User: One lysine on my target, an XRE family transcriptional regulator from Eubacteriales, is ringed by acidic side chains from an antibody Fv.
The target sequence is: MSLEKNIARFIKNRGIQLTVISRATGIPYMALYDTFFNEKKERQIRGKELIAVSDFLGINPKEFTDNSDGEGTREK
The starting Fv is: VH: EVQLQQSGPELVKPGASVKISCKASGYTFTFHSMNWVKQSHGKNLEWIGLIDTEEGKTRYNQKFKGKATLTVDKSSRTAYMELLSLTSEDSAVYYCARSLVVDPQLGVWGAGTTVTVSS VL: DIQMTQTTSSLSASLGDRVTISCRASQDIGYYLHWYQQKPDGTVNLLIFYTDILHSGVPSRFSGSGSGTDYSLTISNLEQEDIATYFCQQTLSYPHTFGGGTKLEIK

Computed backbone of the complex, before any changes:
């Protein structure tokens, strides 16, 4: 799974609303939706967005790469 | 693109049960919940409940506990609502509508299923 | 349960008008307020969610505002296809509840 999909799974599993992330980070709601949950767009997260989202969620983004083991995201 | 196809109209007698289907197309059954909404007399909308279409977890409006049962069949991408012990007050149009699990706004709606309970 | 009130049940306006539809909650719902359009054929579309976010594909003549208990949907430059009933919905607390709807007609 991509970095974005691994983080999306974390967001869903923790029950964290996109509106809360959007308001906390200043990233527009639709940008977050297109990044994490829009199967047709699969928008790539931008570097500053990744930093802001990771800081808010309290995660290390290196743990969410395709081959990394983040919380409940990587399979073998 | 994303579509929800609901089963056809139902004419049923008081005391019977009915099961309404909502078949999804154009997306996977991940990250989303299926919601059900009742519309009475062509006007009033009531949220019945939701089901996480991946994990099967449900939440009901207390008003509809014991009246409605929500299920999902992941292999056919179909959500179901069963209405029990029908009375004339259950005559309505019933919609399925999709939301993200994490955000509750109803972004995609089915066309509705009319249930008519007559004696 | 949180009650949602749309005091205007029916509204007539002319093509090109600016129309404002009001929705009031029985308690503070933050920004957890969404607007839906139901066309005469029964088709339901999400217009605006979380008070003021325009849903994908919705014309920019639609806008939302409000806070606390008082919210509004505004349609500028009214068009024929805007004939519909408009519902608000709160999602701060379960059960999620809808307003009674405002039917918009073109005169």
């Amino acid at each position: 799974m991509s970095l974005e999909k691994n983080i999306a799974r974390f967001i869903k599993n923790r029950g964290i609303q996109l509106t809360v992330i959007s308001r906390a980070t200043g990233i527009p709601y639709m940008a977050l939706y297109d990044t994490f949950f829009n199967e047709k767009k699969e928008r790539q997260i931008r570097g500053k967005e990744l930093i802001a989202v990771s800081d808010f969620l309290g995660i290390n983004p290196k743990e969410f790469t395709d081959n990394s083991d983040g919380e409940g995201t990587r399979e073998k | 693109e994303v579509q929800l196809q609901q089963s056809g109209p139902e004419l049923v007698k008081p005391g019977a049960s009915v099961k309404i289907s909502c078949k999804a197309s154009g997306y996977t059954f991940t990250f989303h919940s299926m919601n059900w909404v009742k519309q009475s007399h062509g006007k009033n909308l009531e949220w019945i409940g939701l089901i996480d279409t991946e994990e099967g977890k449900t939440r009901y409006n207390q008003k509809f506990k014991g009246k409605a049962t929500l299920t999902v069949d992941k292999s056919s991408r179909t959500a179901y609502m069963e209405l029990l012990s029908l009375t004339s007050e259950d005559s309505a149009v019933y919609y399925c509508a999709r939301s993200l699990v994490v955000d509750p706004q109803l972004g995609v709606w089915g066309a509705g299923t009319t249930v008519t309970v007559s004696s | 349960d949180i009650q949602m009130t749309q005091t205007t049940s029916s509204l007539s306006a002319s093509l090109g008008d600016r129309v404002t539809i009001s929705c009031r909650a029985s308690q503070d719902i933050g920004y957890y307020l969404h607007w839906y359009q139901q066309k005469p054929d029964g088709t339901v579309n999400l217009l605006i969610f979380y008070t003021d976010i325009l849903h994908s594909g919705v014309p920019s003549r639609f806008s939302g505002s409000g806070s606390g208990t008082d919210y509004s949907l505004t349609i500028s430059n009214l068009e024929q296809e805007d004939i519909a009933t408009y519902f608000c919905q709160q999602t701060l607390s379960y059960p999620h509840t809808f307003g009674g709807g405002t039917k918009l007609e073109i005169k």
How do they meet?

Advisor: Every structure and binding outcome here is a computer prediction, with nothing measured. H: and L: mark the antibody's heavy and light chains, each numbered sequentially, and residues without a prefix belong to the target.

That lysine is Lys12, which forms salt bridges with H:Asp52, H:Glu54 and H:Glu55 in CDR-H2. CDR-H1 lies alongside, CDR-H3 reaches from the loop at Gly15 to Tyr29, Tyr33 and Phe37, and the light chain meets Gln17, Thr19, Arg23 and Tyr29. Each candidate is made from and compared with the parent sequence, meaning the best design so far.

User: Does H:Asp103→Phe give better affinity than the parent sequence has?

Advisor: No, predicted affinity is far poorer. This CDR-H3 aspartate rests against Gln17 and hydrogen-bonds to Tyr29 and the backbone of Leu18. Phenylalanine is bulkier and can form neither bond, which probably explains the loss, although the candidate cannot be placed reliably on the target.

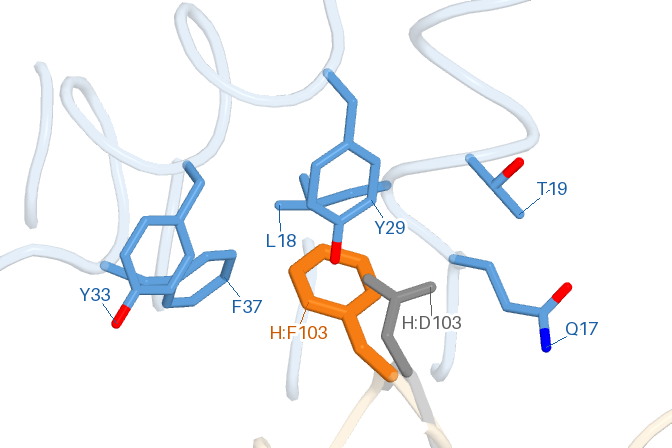
H:Asp103→Phe is overlaid on the parent's pose, with the old side chain gray, the new one orange, and target residues including Gln17, Leu18 and Tyr29 blue. Only one of the repeated predictions is pictured each time, with dashes for its possible hydrogen bonds; the discussion ignores those that don't recur across predictions.

User: How does the candidate with H:Glu55→Asp and H:Leu100→Met compare with the parent sequence?

Advisor: It falls far short in predicted affinity. Methionine in CDR-H3 still lies against Tyr33 and Phe37, but H:Asp55 loses the salt bridge to Lys12. Aspartate may be too short to reach, though either mutation could be responsible for the drop.

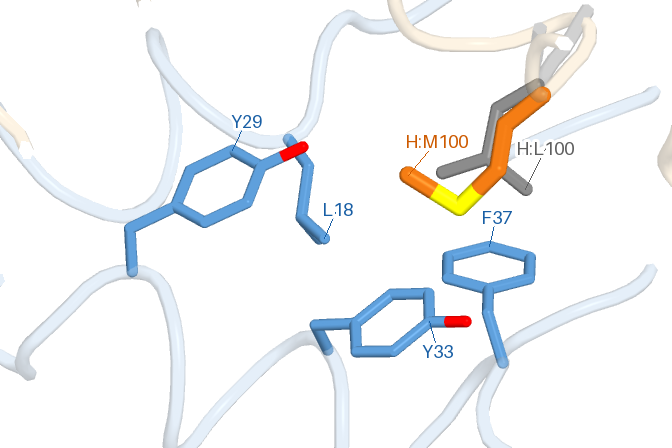
H:Leu100→Met is shown beside target Tyr33 and Phe37.

User: State whether H:Asp103→Leu is favourable or unfavourable for binding.

Advisor: Strongly unfavourable, by prediction, and no dependable pose emerges. Leucine branches like aspartate but is nonpolar, which suggests that the hydrogen bonds to Leu18 and Tyr29 matter more than shape.

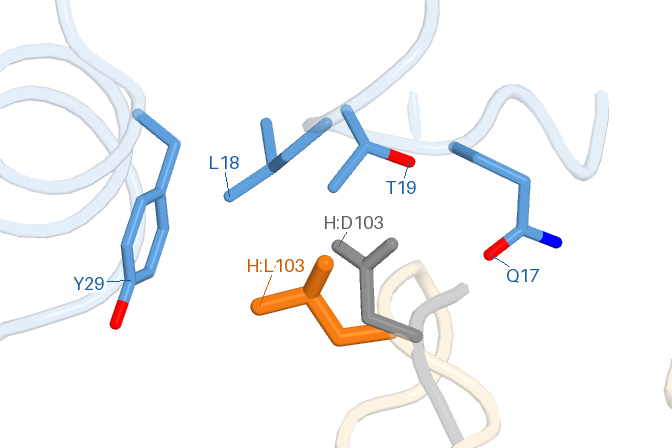
H:Asp103→Leu is shown with Gln17, Leu18, Thr19 and Tyr29.

User: Does H:Thr28→His with H:Asp52→Tyr improve affinity?

Advisor: No, computed affinity is much poorer. Tyrosine gives up a salt bridge to Lys12, and histidine in CDR-H1 holds Glu39 only through its backbone, whereas threonine uses its side chain. H:Phe31 and H:Glu54 also lose Arg9. Removing the charge plausibly hurts, but the effects cannot be separated.

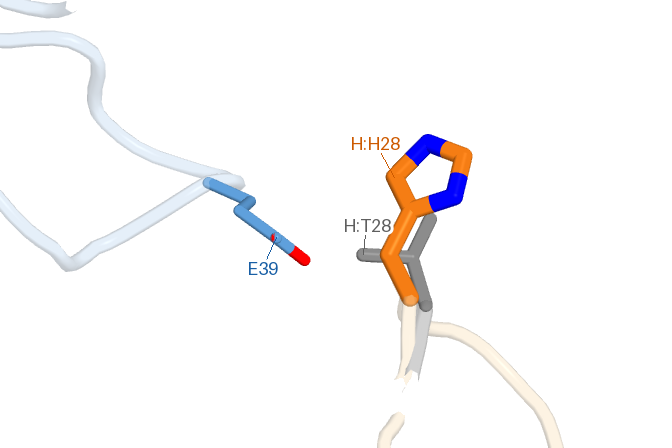
H:Thr28→His is shown next to Glu39.

User: How does H:Phe31→His compare with the parent sequence?

Advisor: It is predicted to bind far less well. This CDR-H1 phenylalanine nestles among Ala8, Arg9, Lys12 and Phe37. Histidine keeps only Phe37, and the salt bridge from H:Glu54 to Arg9 disappears too. The smaller, more polar ring seems to fill this patch poorly.

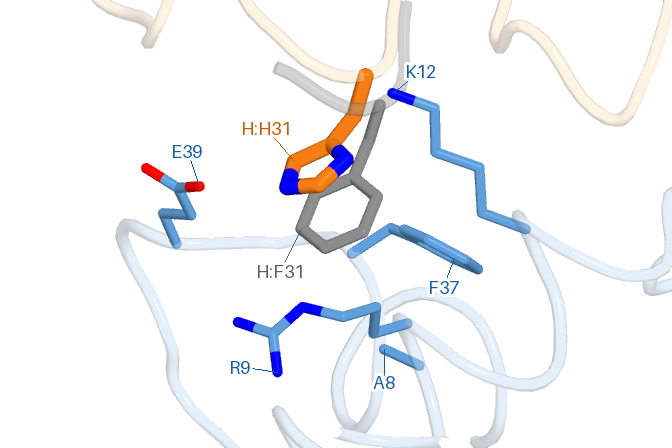
H:Phe31→His is shown among Ala8, Arg9, Lys12 and Phe37.

User: Is H:Phe31→Trp favourable or unfavourable?

Advisor: Neither; the prediction looks neutral, so phenylalanine stays. Tryptophan keeps the same partners and also reaches Glu39. The patch apparently accepts a larger aromatic ring without rewarding it.

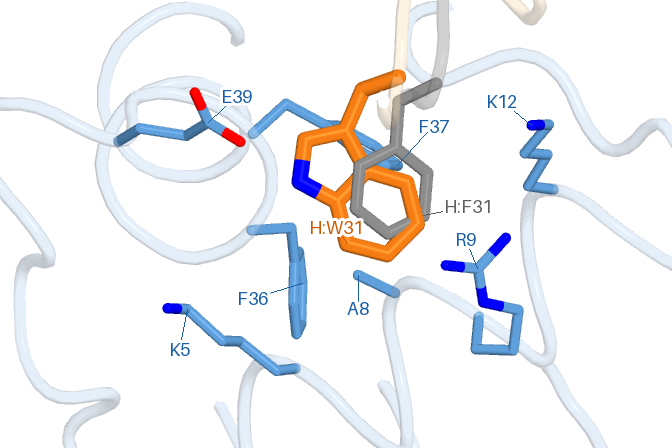
H:Phe31→Trp is shown with Ala8, Arg9, Lys12, Phe37 and Glu39.

User: Do H:Phe31→Leu and L:Tyr32→Phe together give better affinity?

Advisor: No, modelled affinity is far poorer, and the binding geometry is uncertain. Leucine removes the ring beside Phe37, while phenylalanine in CDR-L1 lacks the hydroxyl that bonds to Gln17. Either loss could account for it.

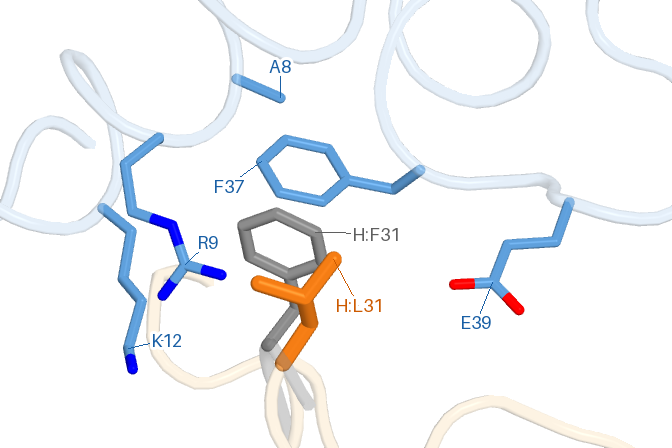
H:Phe31→Leu is shown with Ala8, Arg9, Lys12 and Phe37.

User: I would like to know how H:Tyr27→Phe compares with the parent sequence.

Advisor: It outperforms it in predicted affinity and becomes the new parent sequence. Either ring in this CDR-H1 position only grazes Glu39, so direct contact does not explain the gain. Nearby, the backbone of H:Thr30 gains a hydrogen bond to Lys12, perhaps because the loop settles differently without the hydroxyl.

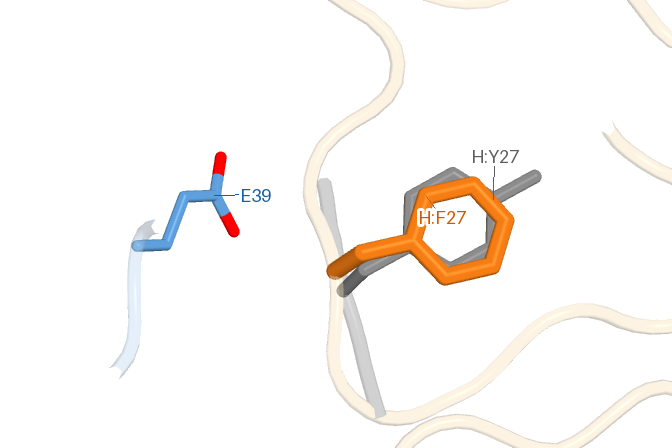
H:Tyr27→Phe is shown near Glu39.

User: State whether H:Phe27→Leu with H:Phe31→Ser is favourable or unfavourable.

Advisor: The prediction is strongly unfavourable. Leucine merely brushes Lys40, in place of Glu39. Serine loses Ala8 and Arg9 and hardly reaches Lys12 or Phe37. Backbone hydrogen bonds from H:Thr28 and H:Thr30 also vanish, as does the H:Glu54 bridge to Arg9. Losing both rings may unseat CDR-H1.

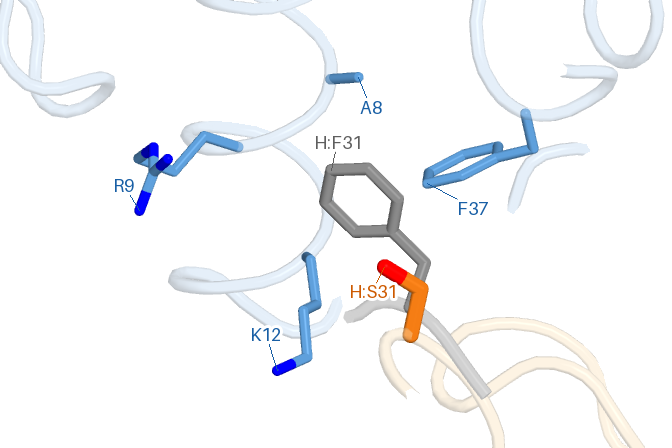
H:Phe31→Ser is shown with Ala8, Arg9, Lys12 and Phe37.

User: Does L:Tyr31→Phe give better affinity than the parent sequence has?

Advisor: No, expected affinity is much poorer. Tyrosine in CDR-L1 lies against both Thr19 and Arg23, while phenylalanine retains only Arg23. The hydroxyl is the sole difference, so the extra reach or polarity near Thr19 probably matters.

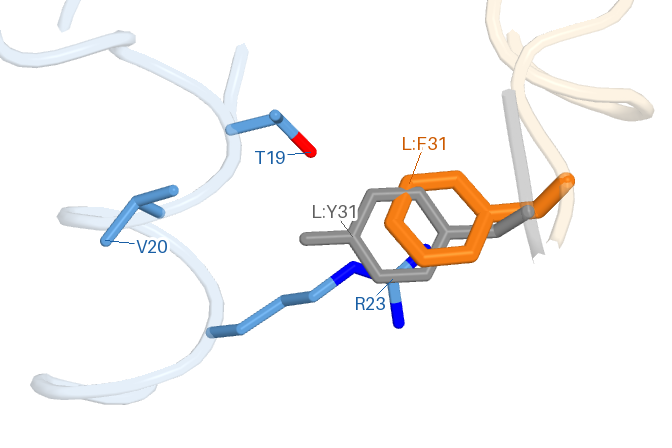
L:Tyr31→Phe is shown beside Thr19, Val20 and Arg23.

User: How does H:Glu54→Trp compare?

Advisor: It falls far below the parent sequence in predicted binding, with no trustworthy placement on the target. Glutamate bridges both Arg9 and Lys12. A bulky, neutral ring cannot pair with those positive charges, which is the likely cause.

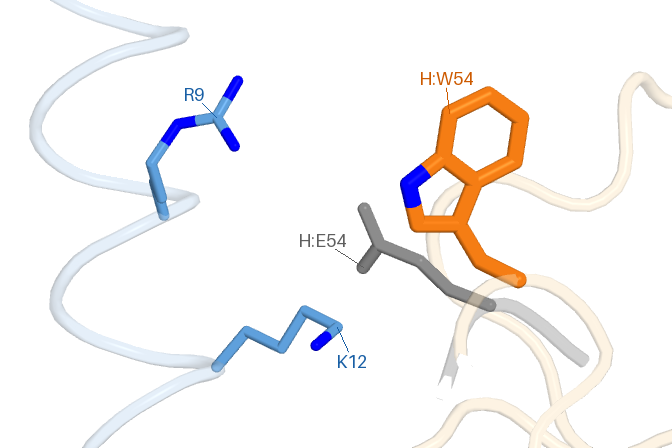
H:Glu54→Trp is shown with Arg9 and Lys12.

User: Is H:Gly107→Gln favourable or unfavourable for binding?

Advisor: Favourable, by prediction, and it joins H:Phe27 in the parent sequence. Glycine in CDR-H3 makes no lasting target contact, and glutamine only skims Tyr33. However, H:Arg98 gains a hydrogen bond to Tyr33, so the benefit may be indirect, through the positioning of a neighbour or a less flexible loop.

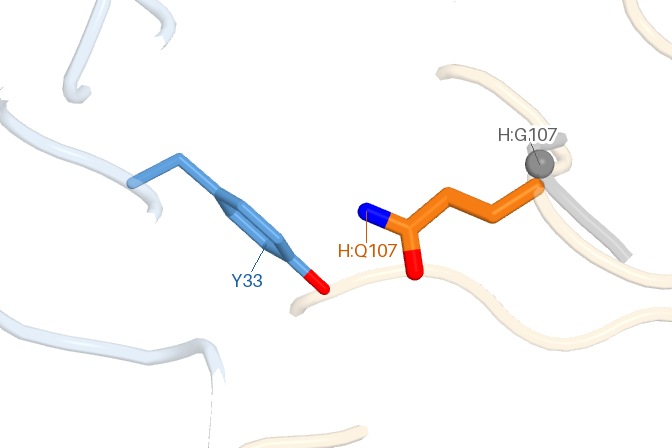
H:Gly107→Gln is shown near Tyr33.

User: Do H:Leu100→Phe and H:Val101→Glu improve affinity?

Advisor: No, computed affinity is far poorer, and the pose is unresolved. In the parent, leucine sits against Tyr33 and Phe37, and valine against Lys12. Phenylalanine may crowd the target's rings, or glutamate may be repelled by the acids already around Lys12.

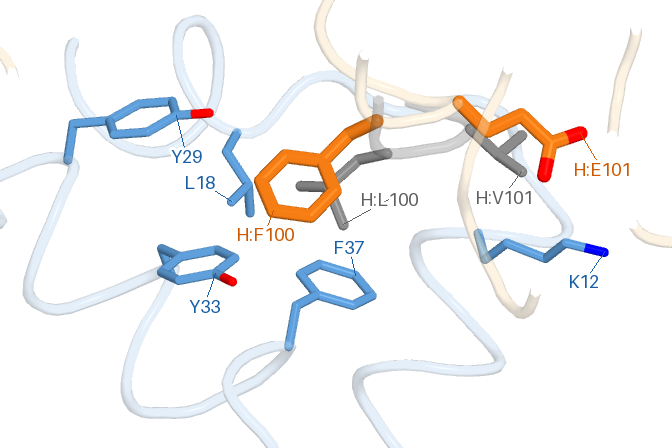
H:Leu100→Phe and H:Val101→Glu are shown with Lys12, Tyr33 and Phe37.

User: How does H:Phe31→Ile with H:Leu100→Tyr compare with the parent sequence?

Advisor: It falls far short in modelled affinity and has no reliable pose. Both original residues touch Phe37. Replacing one with a branched side chain and the other with a large ring may spoil that fit, though neither mutation is tested alone.

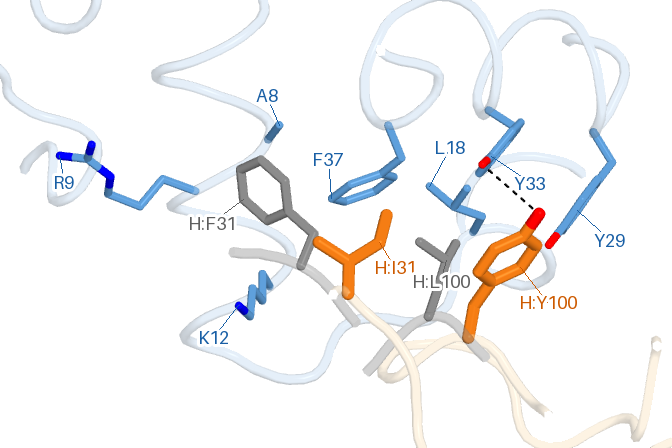
H:Phe31→Ile and H:Leu100→Tyr are shown with Arg9, Lys12, Tyr33 and Phe37.

User: State whether H:Asp103→Ser is favourable or unfavourable.

Advisor: It is predicted to be strongly unfavourable. Serine keeps the hydrogen bond to Tyr29 but loses Gln17 and Leu18. Neighbours form new bonds to Leu18 and Thr19, while those from H:Arg98 to Tyr33 and L:Tyr32 to Gln17 disappear. Taken with the phenylalanine and leucine results, this suggests the site prefers a carboxylate that spans Tyr29 and the Leu18 backbone.

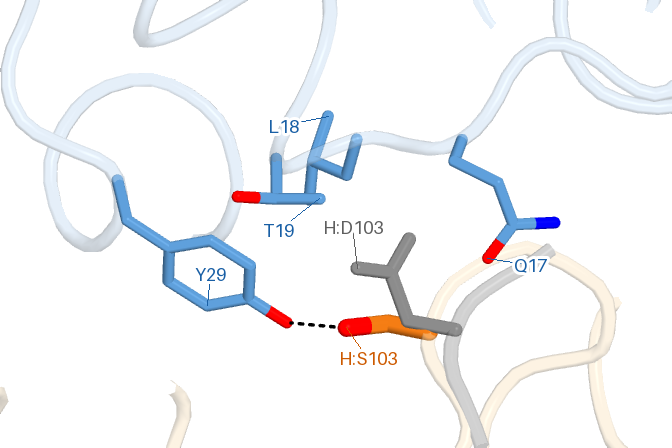
H:Asp103→Ser is shown with Gln17, Leu18, Thr19 and Tyr29.

User: Does H:Phe27→Leu with L:Tyr32→Gln give better affinity?

Advisor: No, predicted affinity is poorer. Leucine makes no stable target contact, and glutamine scarcely reaches Gln17, losing tyrosine's hydrogen bond and packing. CDR-H1 also trades bonds: those from H:Thr28 to Glu39 go, H:Thr30 switches from Lys12 to Glu39, and H:His32 gains Tyr33. Either mutation could carry the cost.

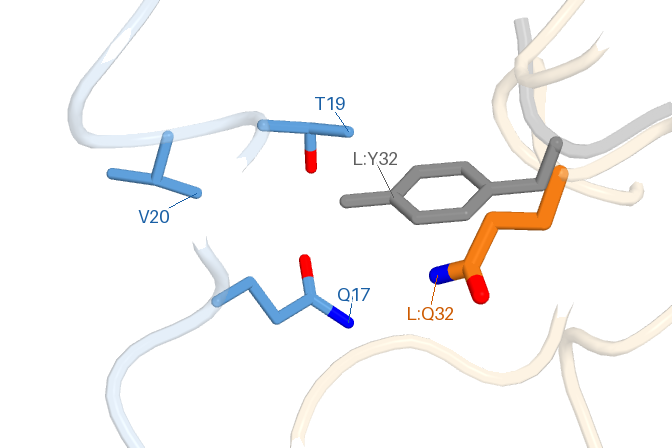
L:Tyr32→Gln is shown beside Gln17, Thr19 and Val20.

User: How does the candidate with H:Met34→Ile and H:Val102→Leu compare?

Advisor: It outperforms the parent sequence in predicted affinity, and both mutations are kept. Leucine in CDR-H3 retains Gly15 and Ile16, exchanges Ile11 for Gln17, and bonds to Gln17 through its own backbone. H:Asp103 adds a hydrogen bond to the Thr19 backbone and H:His32 one to Tyr33, though H:Thr30 lets go of Lys12. The longer side chain may suit this target loop, but H:Ile34, which like methionine makes no steady target contact, could contribute indirectly.

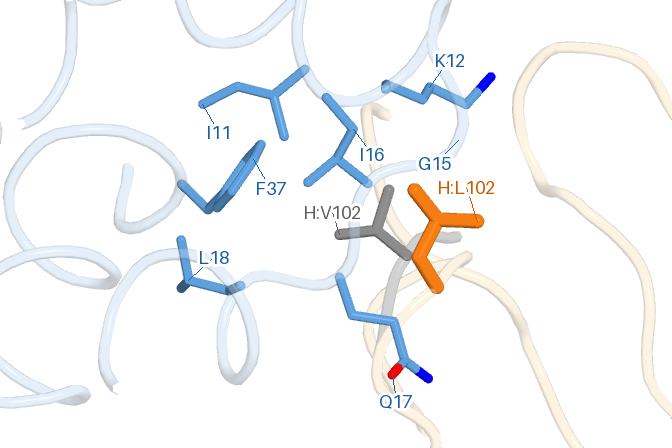
H:Val102→Leu is shown with Ile11, Gly15, Ile16 and Gln17.

User: Which design is best overall?

Advisor: It is the one carrying H:Tyr27→Phe, H:Met34→Ile, H:Val102→Leu and H:Gly107→Gln. It is predicted to bind far better than the starting Fv, with a confidently modelled interface.
Its sequence is: VH: EVQLQQSGPELVKPGASVKISCKASGFTFTFHSINWVKQSHGKNLEWIGLIDTEEGKTRYNQKFKGKATLTVDKSSRTAYMELLSLTSEDSAVYYCARSLVLDPQLQVWGAGTTVTVSS VL: DIQMTQTTSSLSASLGDRVTISCRASQDIGYYLHWYQQKPDGTVNLLIFYTDILHSGVPSRFSGSGSGTDYSLTISNLEQEDIATYFCQQTLSYPHTFGGGTKLEIK

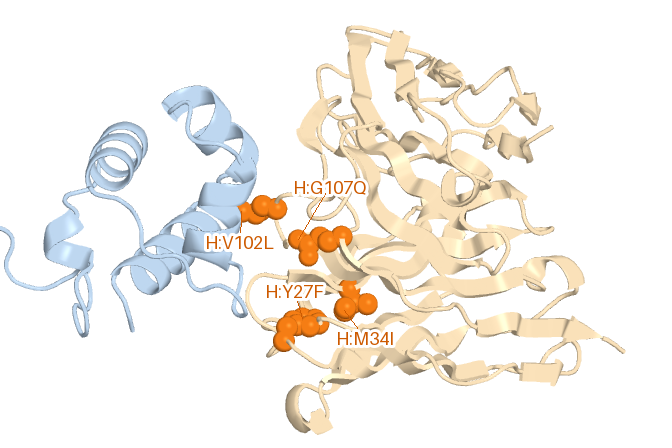
The final complex is shown with the target pale blue, the binder pale orange, and side chains that differ from the start as orange spheres.

User: What does this target want from a binder?

Advisor: The predictions favour keeping the acids H:Asp52, H:Glu54 and H:Glu55 around Lys12 and Arg9, and H:Asp103 between Tyr29 and the backbone of Leu18 and Thr19. They favour a large aromatic ring, H:Phe31 or tryptophan, beside Phe37, and the full tyrosine at L:Tyr31. H:Thr28, the aliphatic H:Leu100 and H:Val101, and L:Tyr32 also seem worth keeping, although the evidence for these, as for H:Asp52 and H:Glu55, comes only from paired mutations.

The predicted gains come around that core, from H:Phe27, H:Gln107, and H:Leu102 together with H:Ile34, each accompanied by new hydrogen bonds from neighbouring residues. The predictions argue against replacing the acids with neutral side chains, shrinking H:Phe31, or removing the hydroxyl of L:Tyr31.